# Reading a minibinder interface, edit by edit

The surface this binder covers is mostly helical, with greasy and aromatic side chains bordered by charged ones. It belongs to a DNA-binding protein from Gammaproteobacteria, and the binder is an 88-residue helical miniprotein.

Target sequence: MQQLAIKDADQVQKLLIAPPVMPWRDFAAWVQLSDDVVEHWVKRGYLPTVKIGRYRMVNIALLTHQLLNDEYEV

Starting binder: SISEEEKEIKEIIEKAEEKLEIFSKIVELVKASKMPKEKKEKLLKEYDEKMKAFDEAVKNGDKDELLDALKDVFLAGIKQALQLLKSQ

Structure prediction before any mutation:
């Protein structure tokens, strides 16, 4: 299996090792985008989320599965 | 205020461009990969189309257009990387 260079694939590796769900502000920090960007995406329904208690969680496991299987329309 | 929104847009663009540099390297890895030709071409075309929309949104200076286009480029870039890893 051909491997990506770690520094060139940093964003992919972060997504692969992320928890399966993550509060959306933590997701923004995790992928190094501003809170405002990710908040906009969450409010528009662009990312799979689930509400657990008071937290709106990005469903990273579902997002990754959809992207791996070419099921997410971009 | 308008001045505050203009600063906000500039910051969004700067952070986005940092991500786009990473994605441009992933694009080159996809081009060089052993991924099936038809799948490679579909992924690269999708990314190129989203990148063009992002470039247009930057020119237009509209925050909502910029954020929507950035979502498309971000997800298309991550999809390319995930598909590349899956294919290896």
């Amino acid at each position: 299996m051909q491997q990506l260079a770690i520094k060139d694939a940093d964003q992919v590796q972060k997504l692969l090792i992320a928890p399966p769900v993550m509060p959306w502000r933590d997701f923004a920090a995790w992928v190094q985008l501003s809170d405002d960007v990710v908040e906009h995406w969450v409010k528009r329904g662009y990312l799979p989320t689930v509400k657990i208690g008071r937290y709106r969680m990005v469903n990273i496991a579902l997002l990754t599965h959809q992207l791996l299987n070419d099921e997410y329309e971009v | 205020s308008i001045s505050e929104e203009e600063k906000e847009i500039k910051e969004i663009i700067e952070k986005a461009e940092e991500k786009l540099e990473i994605f441009s390297k992933i694009v080159e890895l996809v081009k060089a990969s052993k991924m099936p030709k038809e799948k490679k071409e579909k992924l690269l075309k999708e990314y190129d189309e989203k990148m063009k929309a992002f470039d247009e949104a930057v020119k237009n200076g509209d925050k909502d257009e910029l954020l929507d286009a950035l979502k498309d480029v971000f997800l298309a870039g991550i999809k390319q990387a995930l598909q590349l890893l899956k294919s290896q």

All structures and binding effects described here are predicted by computer, and none is measured at the bench. Each variant is built on, and compared with, the template, meaning the best design so far. Edits are always to the binder.

## 1. F74→R

Q: What happens with F74→R in the binder's third helix?

A: The predicted effect is negative. F74 lies against target V31, L33 and W41, whereas the arginine variant has no reliable pose. A charge is probably a poor match for this oily patch.

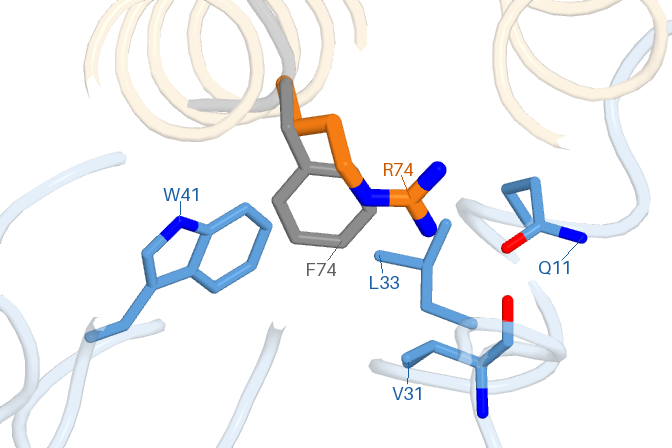
F74→R laid onto the template's pose, with the old side chain gray, the new one orange, and target Q11, V31, L33 and W41 blue. The close-ups each come from a single predicted structure, whose polar contacts are dashed; a bond that most other predictions lack is treated as absent in the text.

## 2. K79→F + A81→Y

Q: How does K79→F + A81→Y fare?

A: It has a negative predicted effect. In the template's third helix, K79 touches target L67 and forms a salt bridge with target D70, while A81 meets target V12. The variant cannot be placed with confidence. Lost charge pairing or crowding by tyrosine could be responsible.

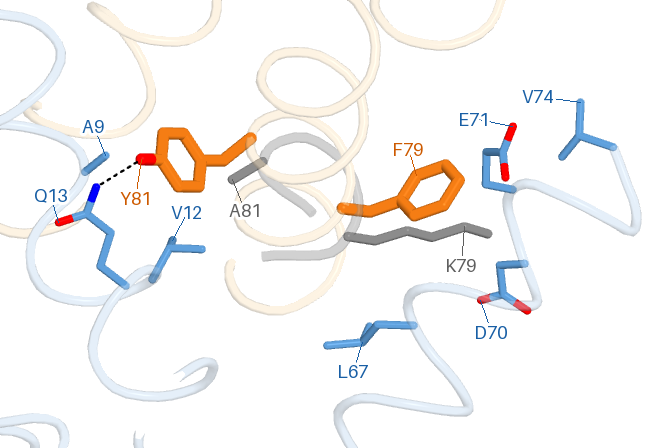
K79→F + A81→Y with target V12, L67 and D70.

## 3. K71→M

Q: What does K71→M do?

A: The effect is predicted to be negative. K71, in the third helix, rests on target W41 and Y46, and with methionine the pose is uncertain. Methionine keeps a long chain but lacks the positive tip, which may matter beside aromatic rings.

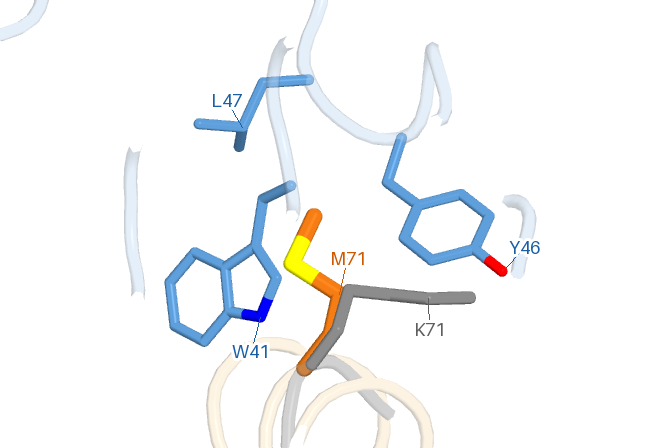
K71→M with target W41, Y46 and L47.

## 4. E8→S + L70→Y

Q: What comes of E8→S + L70→Y?

A: The predicted effect is neutral, and the template stays. Serine removes a first-helix negative charge near target D36 but makes no lasting contact. Binder Y70 covers target V37 and W41, as leucine does. The site seems to accept either side chain, though the two edits could offset each other.

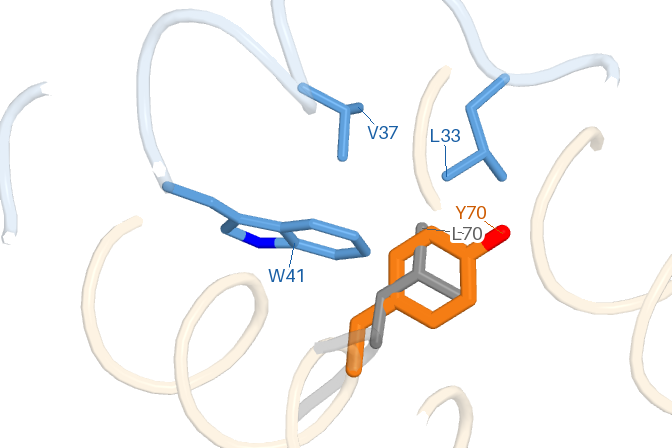
L70→Y with target L33, V37 and W41.

## 5. K79→F + L82→R

Q: How does the binder respond to K79→F + L82→R?

A: The prediction is a negative effect. Binder L82, late in the third helix, normally nestles against target L67 and L68. This variant puts a charge there, removes the lysine that pairs with target D70, and has no dependable pose. Either edit could be the cause.

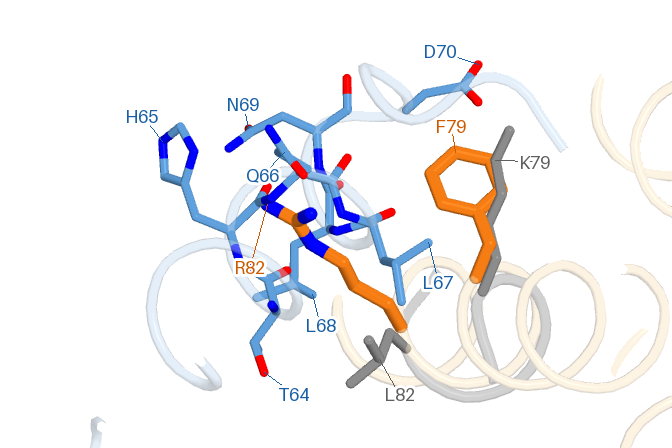
K79→F + L82→R laid onto the template's pose, with target L67, L68 and D70.

## 6. L82→E

Q: What follows from L82→E?

A: Its predicted effect is negative. The leucine's contacts with target L67 and L68 give way to an unsettled pose. As a lone edit, this points to position 82 itself: a carboxylate is probably costly to bury among leucines.

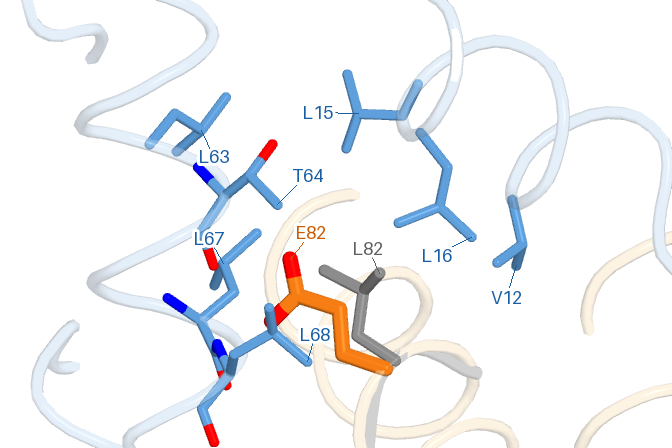
L82→E laid onto the template's pose, with target V12, L15, L16, L67 and L68.

## 7. K71→A + L82→R

Q: What is the result of K71→A + L82→R?

A: The pair has a negative predicted effect. Alanine removes most of the chain lying on target W41 and Y46, and arginine replaces the leucine beside target L67 and L68. No trustworthy pose emerges. This fits the earlier results at both positions without separating them.

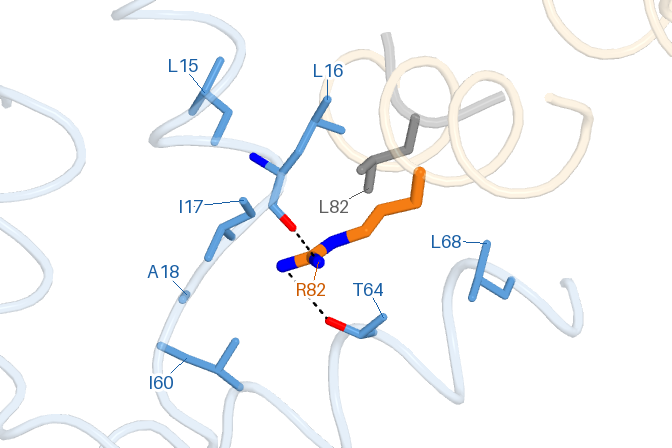
L82→R with target L15, L16, T64 and L68.

## 8. I22→N + L67→F

Q: How does I22→N + L67→F turn out?

A: The predicted effect is positive, and this variant becomes the template. In the first helix, I22 only grazes target D8 and Q11, whereas N22 settles against D8. In the third, binder F67 keeps the leucine's contacts with target V37 and H40 and its backbone hydrogen bond to W41, and also reaches D36. Binder K19 gains a salt bridge with target D10 but loses V31 and L33. A polar neighbour for the aspartate and a broader ring could each help.

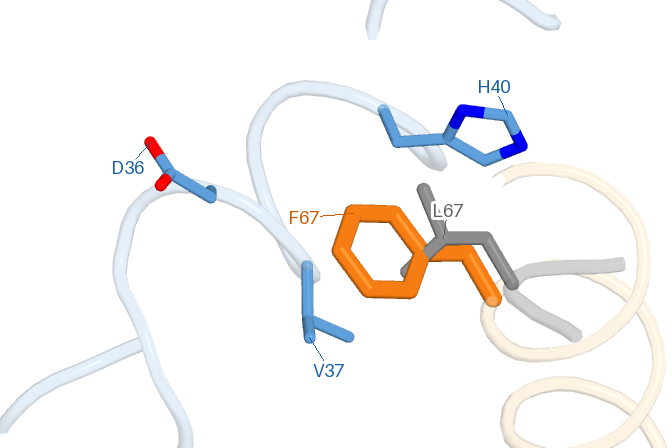
L67→F with target D36, V37 and H40.

## 9. F67→T + L84→W

Q: What happens with F67→T + L84→W?

A: A negative effect is predicted. Binder T67 holds target V37, H40 and W41 but no longer reaches D36. Near the end of the third helix, W84 meets target A5 where L84 meets I6. Binder K19 also loses its bonds to target D10 and Q32. Reduced coverage at 67 is plausible, but the tryptophan may contribute.

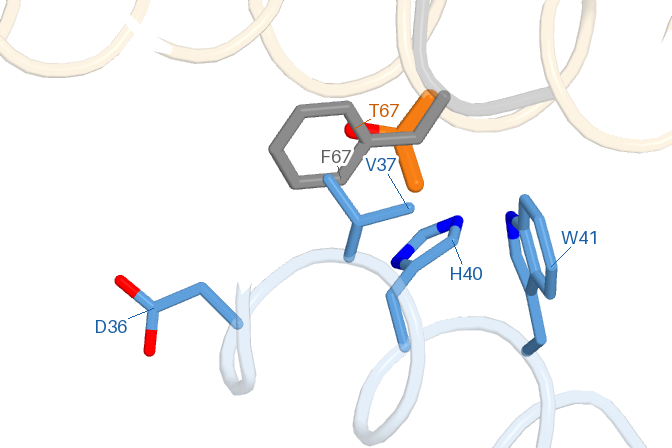
F67→T with target D36, V37, H40 and W41.

## 10. F74→Y

Q: What does F74→Y do to this template?

A: The predicted effect is strongly negative. F74 sits among target Q11, V31, L33 and W41, and adding a hydroxyl leaves no reliable pose. The contacts do not explain so large a response.

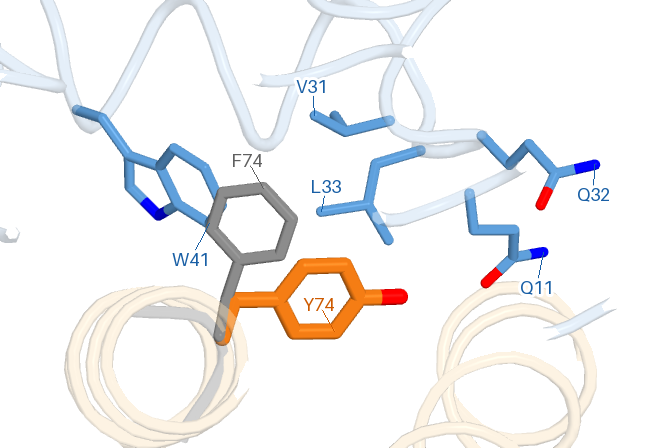
F74→Y with target Q11, V31, L33 and W41.

## 11. I26→W + K79→D

Q: How does I26→W + K79→D fare?

A: It is strongly negative in its predicted effect. I26, in the first helix, touches target I6 and A9, while K79 pairs with target D70. The variant's placement is uncertain. Aspartate could repel D70, and tryptophan could be too bulky.

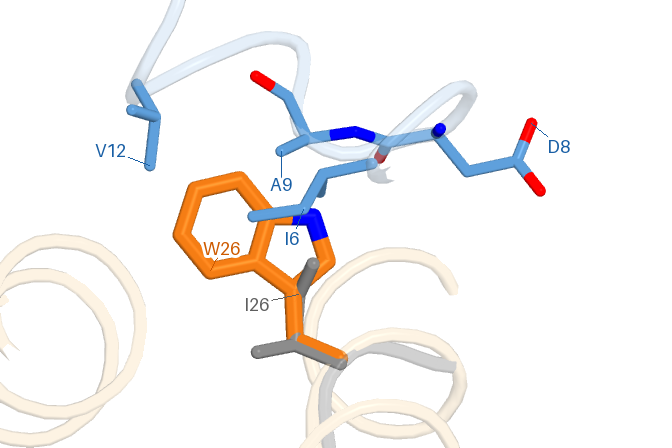
I26→W laid onto the template's pose, with target I6, D8, A9 and V12.

## 12. I26→T + D64→E

Q: What comes of I26→T + D64→E?

A: The predicted effect is neutral, so neither edit is kept. T26 loses target I6 and only brushes A9. Early in the third helix, E64 preserves the aspartate's contact with target H40 and salt bridge with R44, though binder D68 loses its own bridge to R44. Keeping an acid at 64 may limit the disturbance.

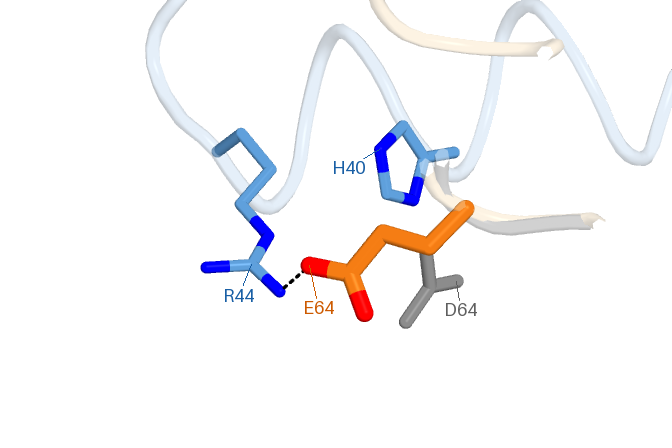
D64→E with target H40 and R44.

## 13. L75→F

Q: How does the binder respond to L75→F?

A: The effect is predicted to be positive, making this the new template. L75, midway along the third helix, touches target L63 and Y72. Phenylalanine keeps both and adds target W41, L47 and L67, while binder I78 and K79 let go of that L67. The ring appears to fill a hydrophobic pocket that leucine only partly occupies.

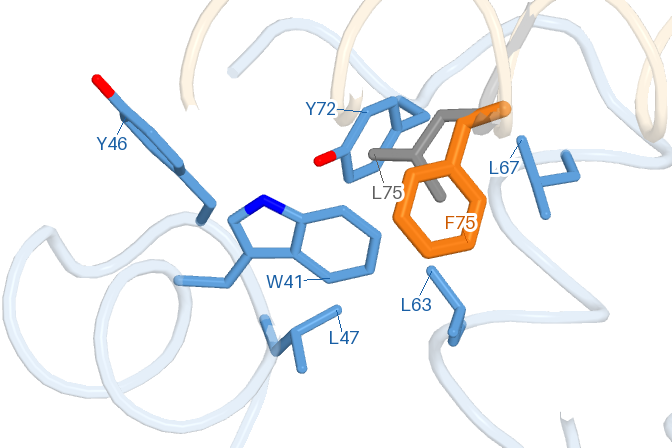
L75→F with target W41, L47, L63, L67 and Y72.

## 14. F67→T + Q83→W

Q: What follows from F67→T + Q83→W?

A: The prediction is a strongly negative effect. The variant gives up the ring over target D36, V37 and H40, along with the third-helix glutamine that hydrogen-bonds to the backbone of target L67 and L68. It has no dependable pose. Variant 9 keeps a pose with T67, which casts suspicion on W83, but the backgrounds differ.

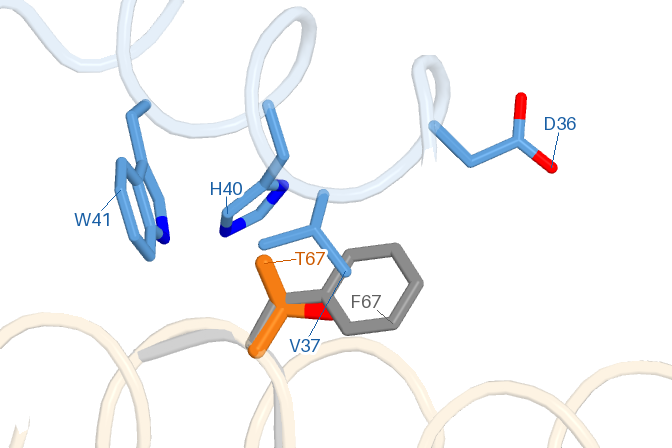
F67→T with target D36, V37, H40 and W41.

## 15. F75→W

Q: What is the result of F75→W?

A: Its predicted effect is negative. Tryptophan keeps the phenylalanine's partners and extends to target L15 and F27, but binder I78 loses L15. The larger ring may overfill the pocket and displace its neighbour, so more contact need not mean a better fit.

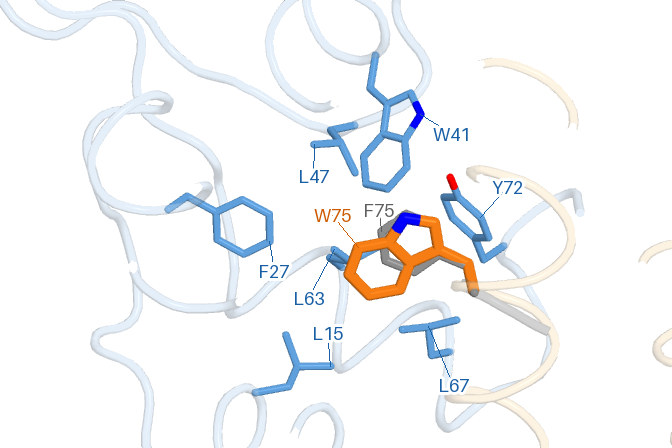
F75→W with target L15, F27, W41, L47, L63, L67 and Y72.

## 16. D64→E

Q: How does D64→E turn out on its own?

A: Here the predicted effect is negative. The salt bridge with target R44 survives, but the contact with H40 goes. Aspartate's shorter reach may suit this template. In variant 12, with a different background and a companion edit, glutamate keeps H40.

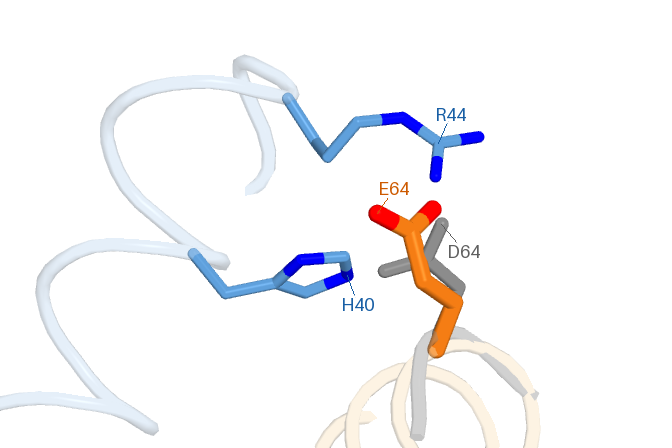
D64→E with target H40 and R44.

## 17. D64→Q

Q: What happens with D64→Q?

A: A strongly negative effect is predicted. Glutamine cannot reproduce the aspartate's salt bridge with target R44, and the pose becomes uncertain. The similarly sized glutamate costs less, suggesting that charge matters more than length.

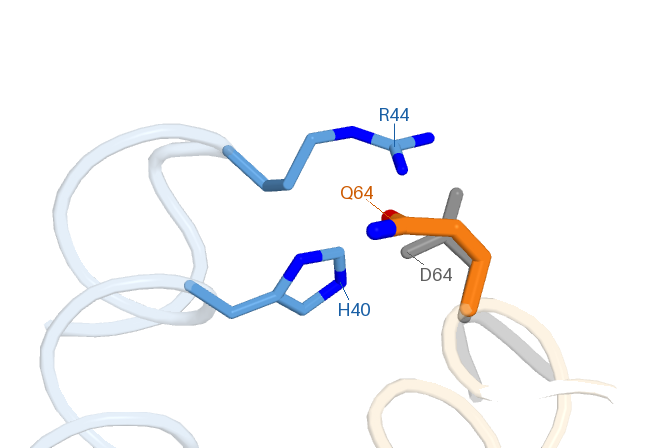
D64→Q with target H40 and R44.

## 18. F74→Y

Q: What does F74→Y do to the present template?

A: The predicted effect is strongly positive, and the edit is kept. Y74 retains the ring's contacts with target Q11, L33 and W41 and adds a hydrogen bond to Q11. The same edit has the opposite effect in variant 10, whose template differs only in having leucine at 75. Binder F75 may seat the helix so that the hydroxyl can find its partner.

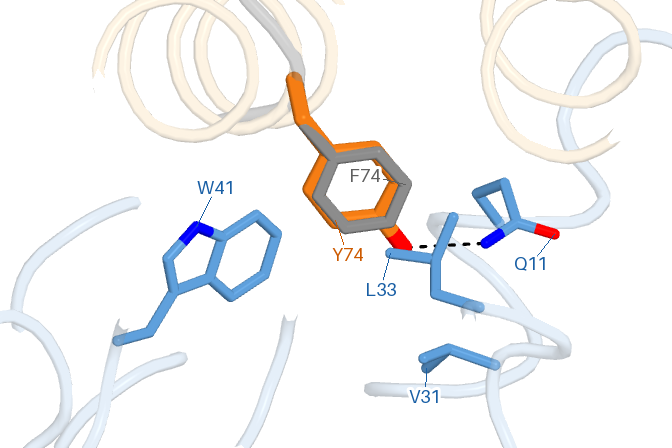
F74→Y with target Q11, V31, L33 and W41.

## The resulting design

Variant 18 is the best overall, carrying I22→N + L67→F + F74→Y + L75→F. It is predicted to be far better than the start, with a confidently modelled interface.

Final binder: SISEEEKEIKEIIEKAEEKLENFSKIVELVKASKMPKEKKEKLLKEYDEKMKAFDEAVKNGDKDELFDALKDVYFAGIKQALQLLKSQ

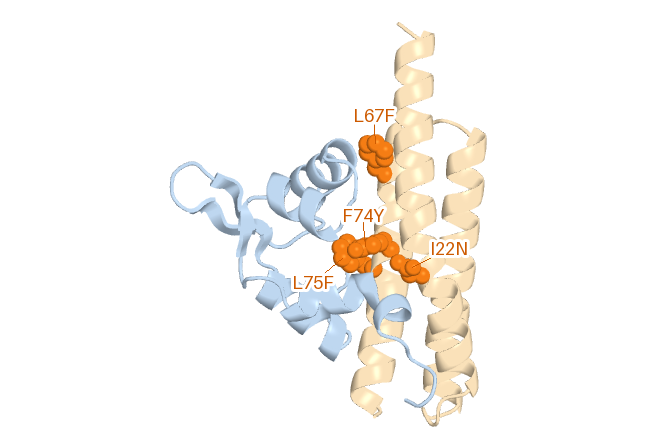
The final complex, with the target pale blue, the binder pale orange, and side chains that differ from the start as orange spheres.

## What this target wants

The predictions favor a binder whose third helix carries the interface. At its core, they favor phenylalanine at 75, in the pocket of target W41, L47, L63, L67 and Y72. Tyrosine at 74, bonding to target Q11, is favored only alongside that phenylalanine. Binder L82 suits the target's leucines, and binder F67 covers target D36, V37 and H40, though its benefit is seen only together with N22.

Around this core, the predictions favor aspartate at 64 facing target R44 and lysine at 71 along target W41 and Y46. Binder K79, paired with target D70, and Q83, bonded to the target's backbone, also look worth keeping, although neither is changed alone.

The predictions argue against arginine at 74, a charge at 82, tryptophan at 75 and loss of the acid at 64. They also warn against judging a side chain apart from its neighbours.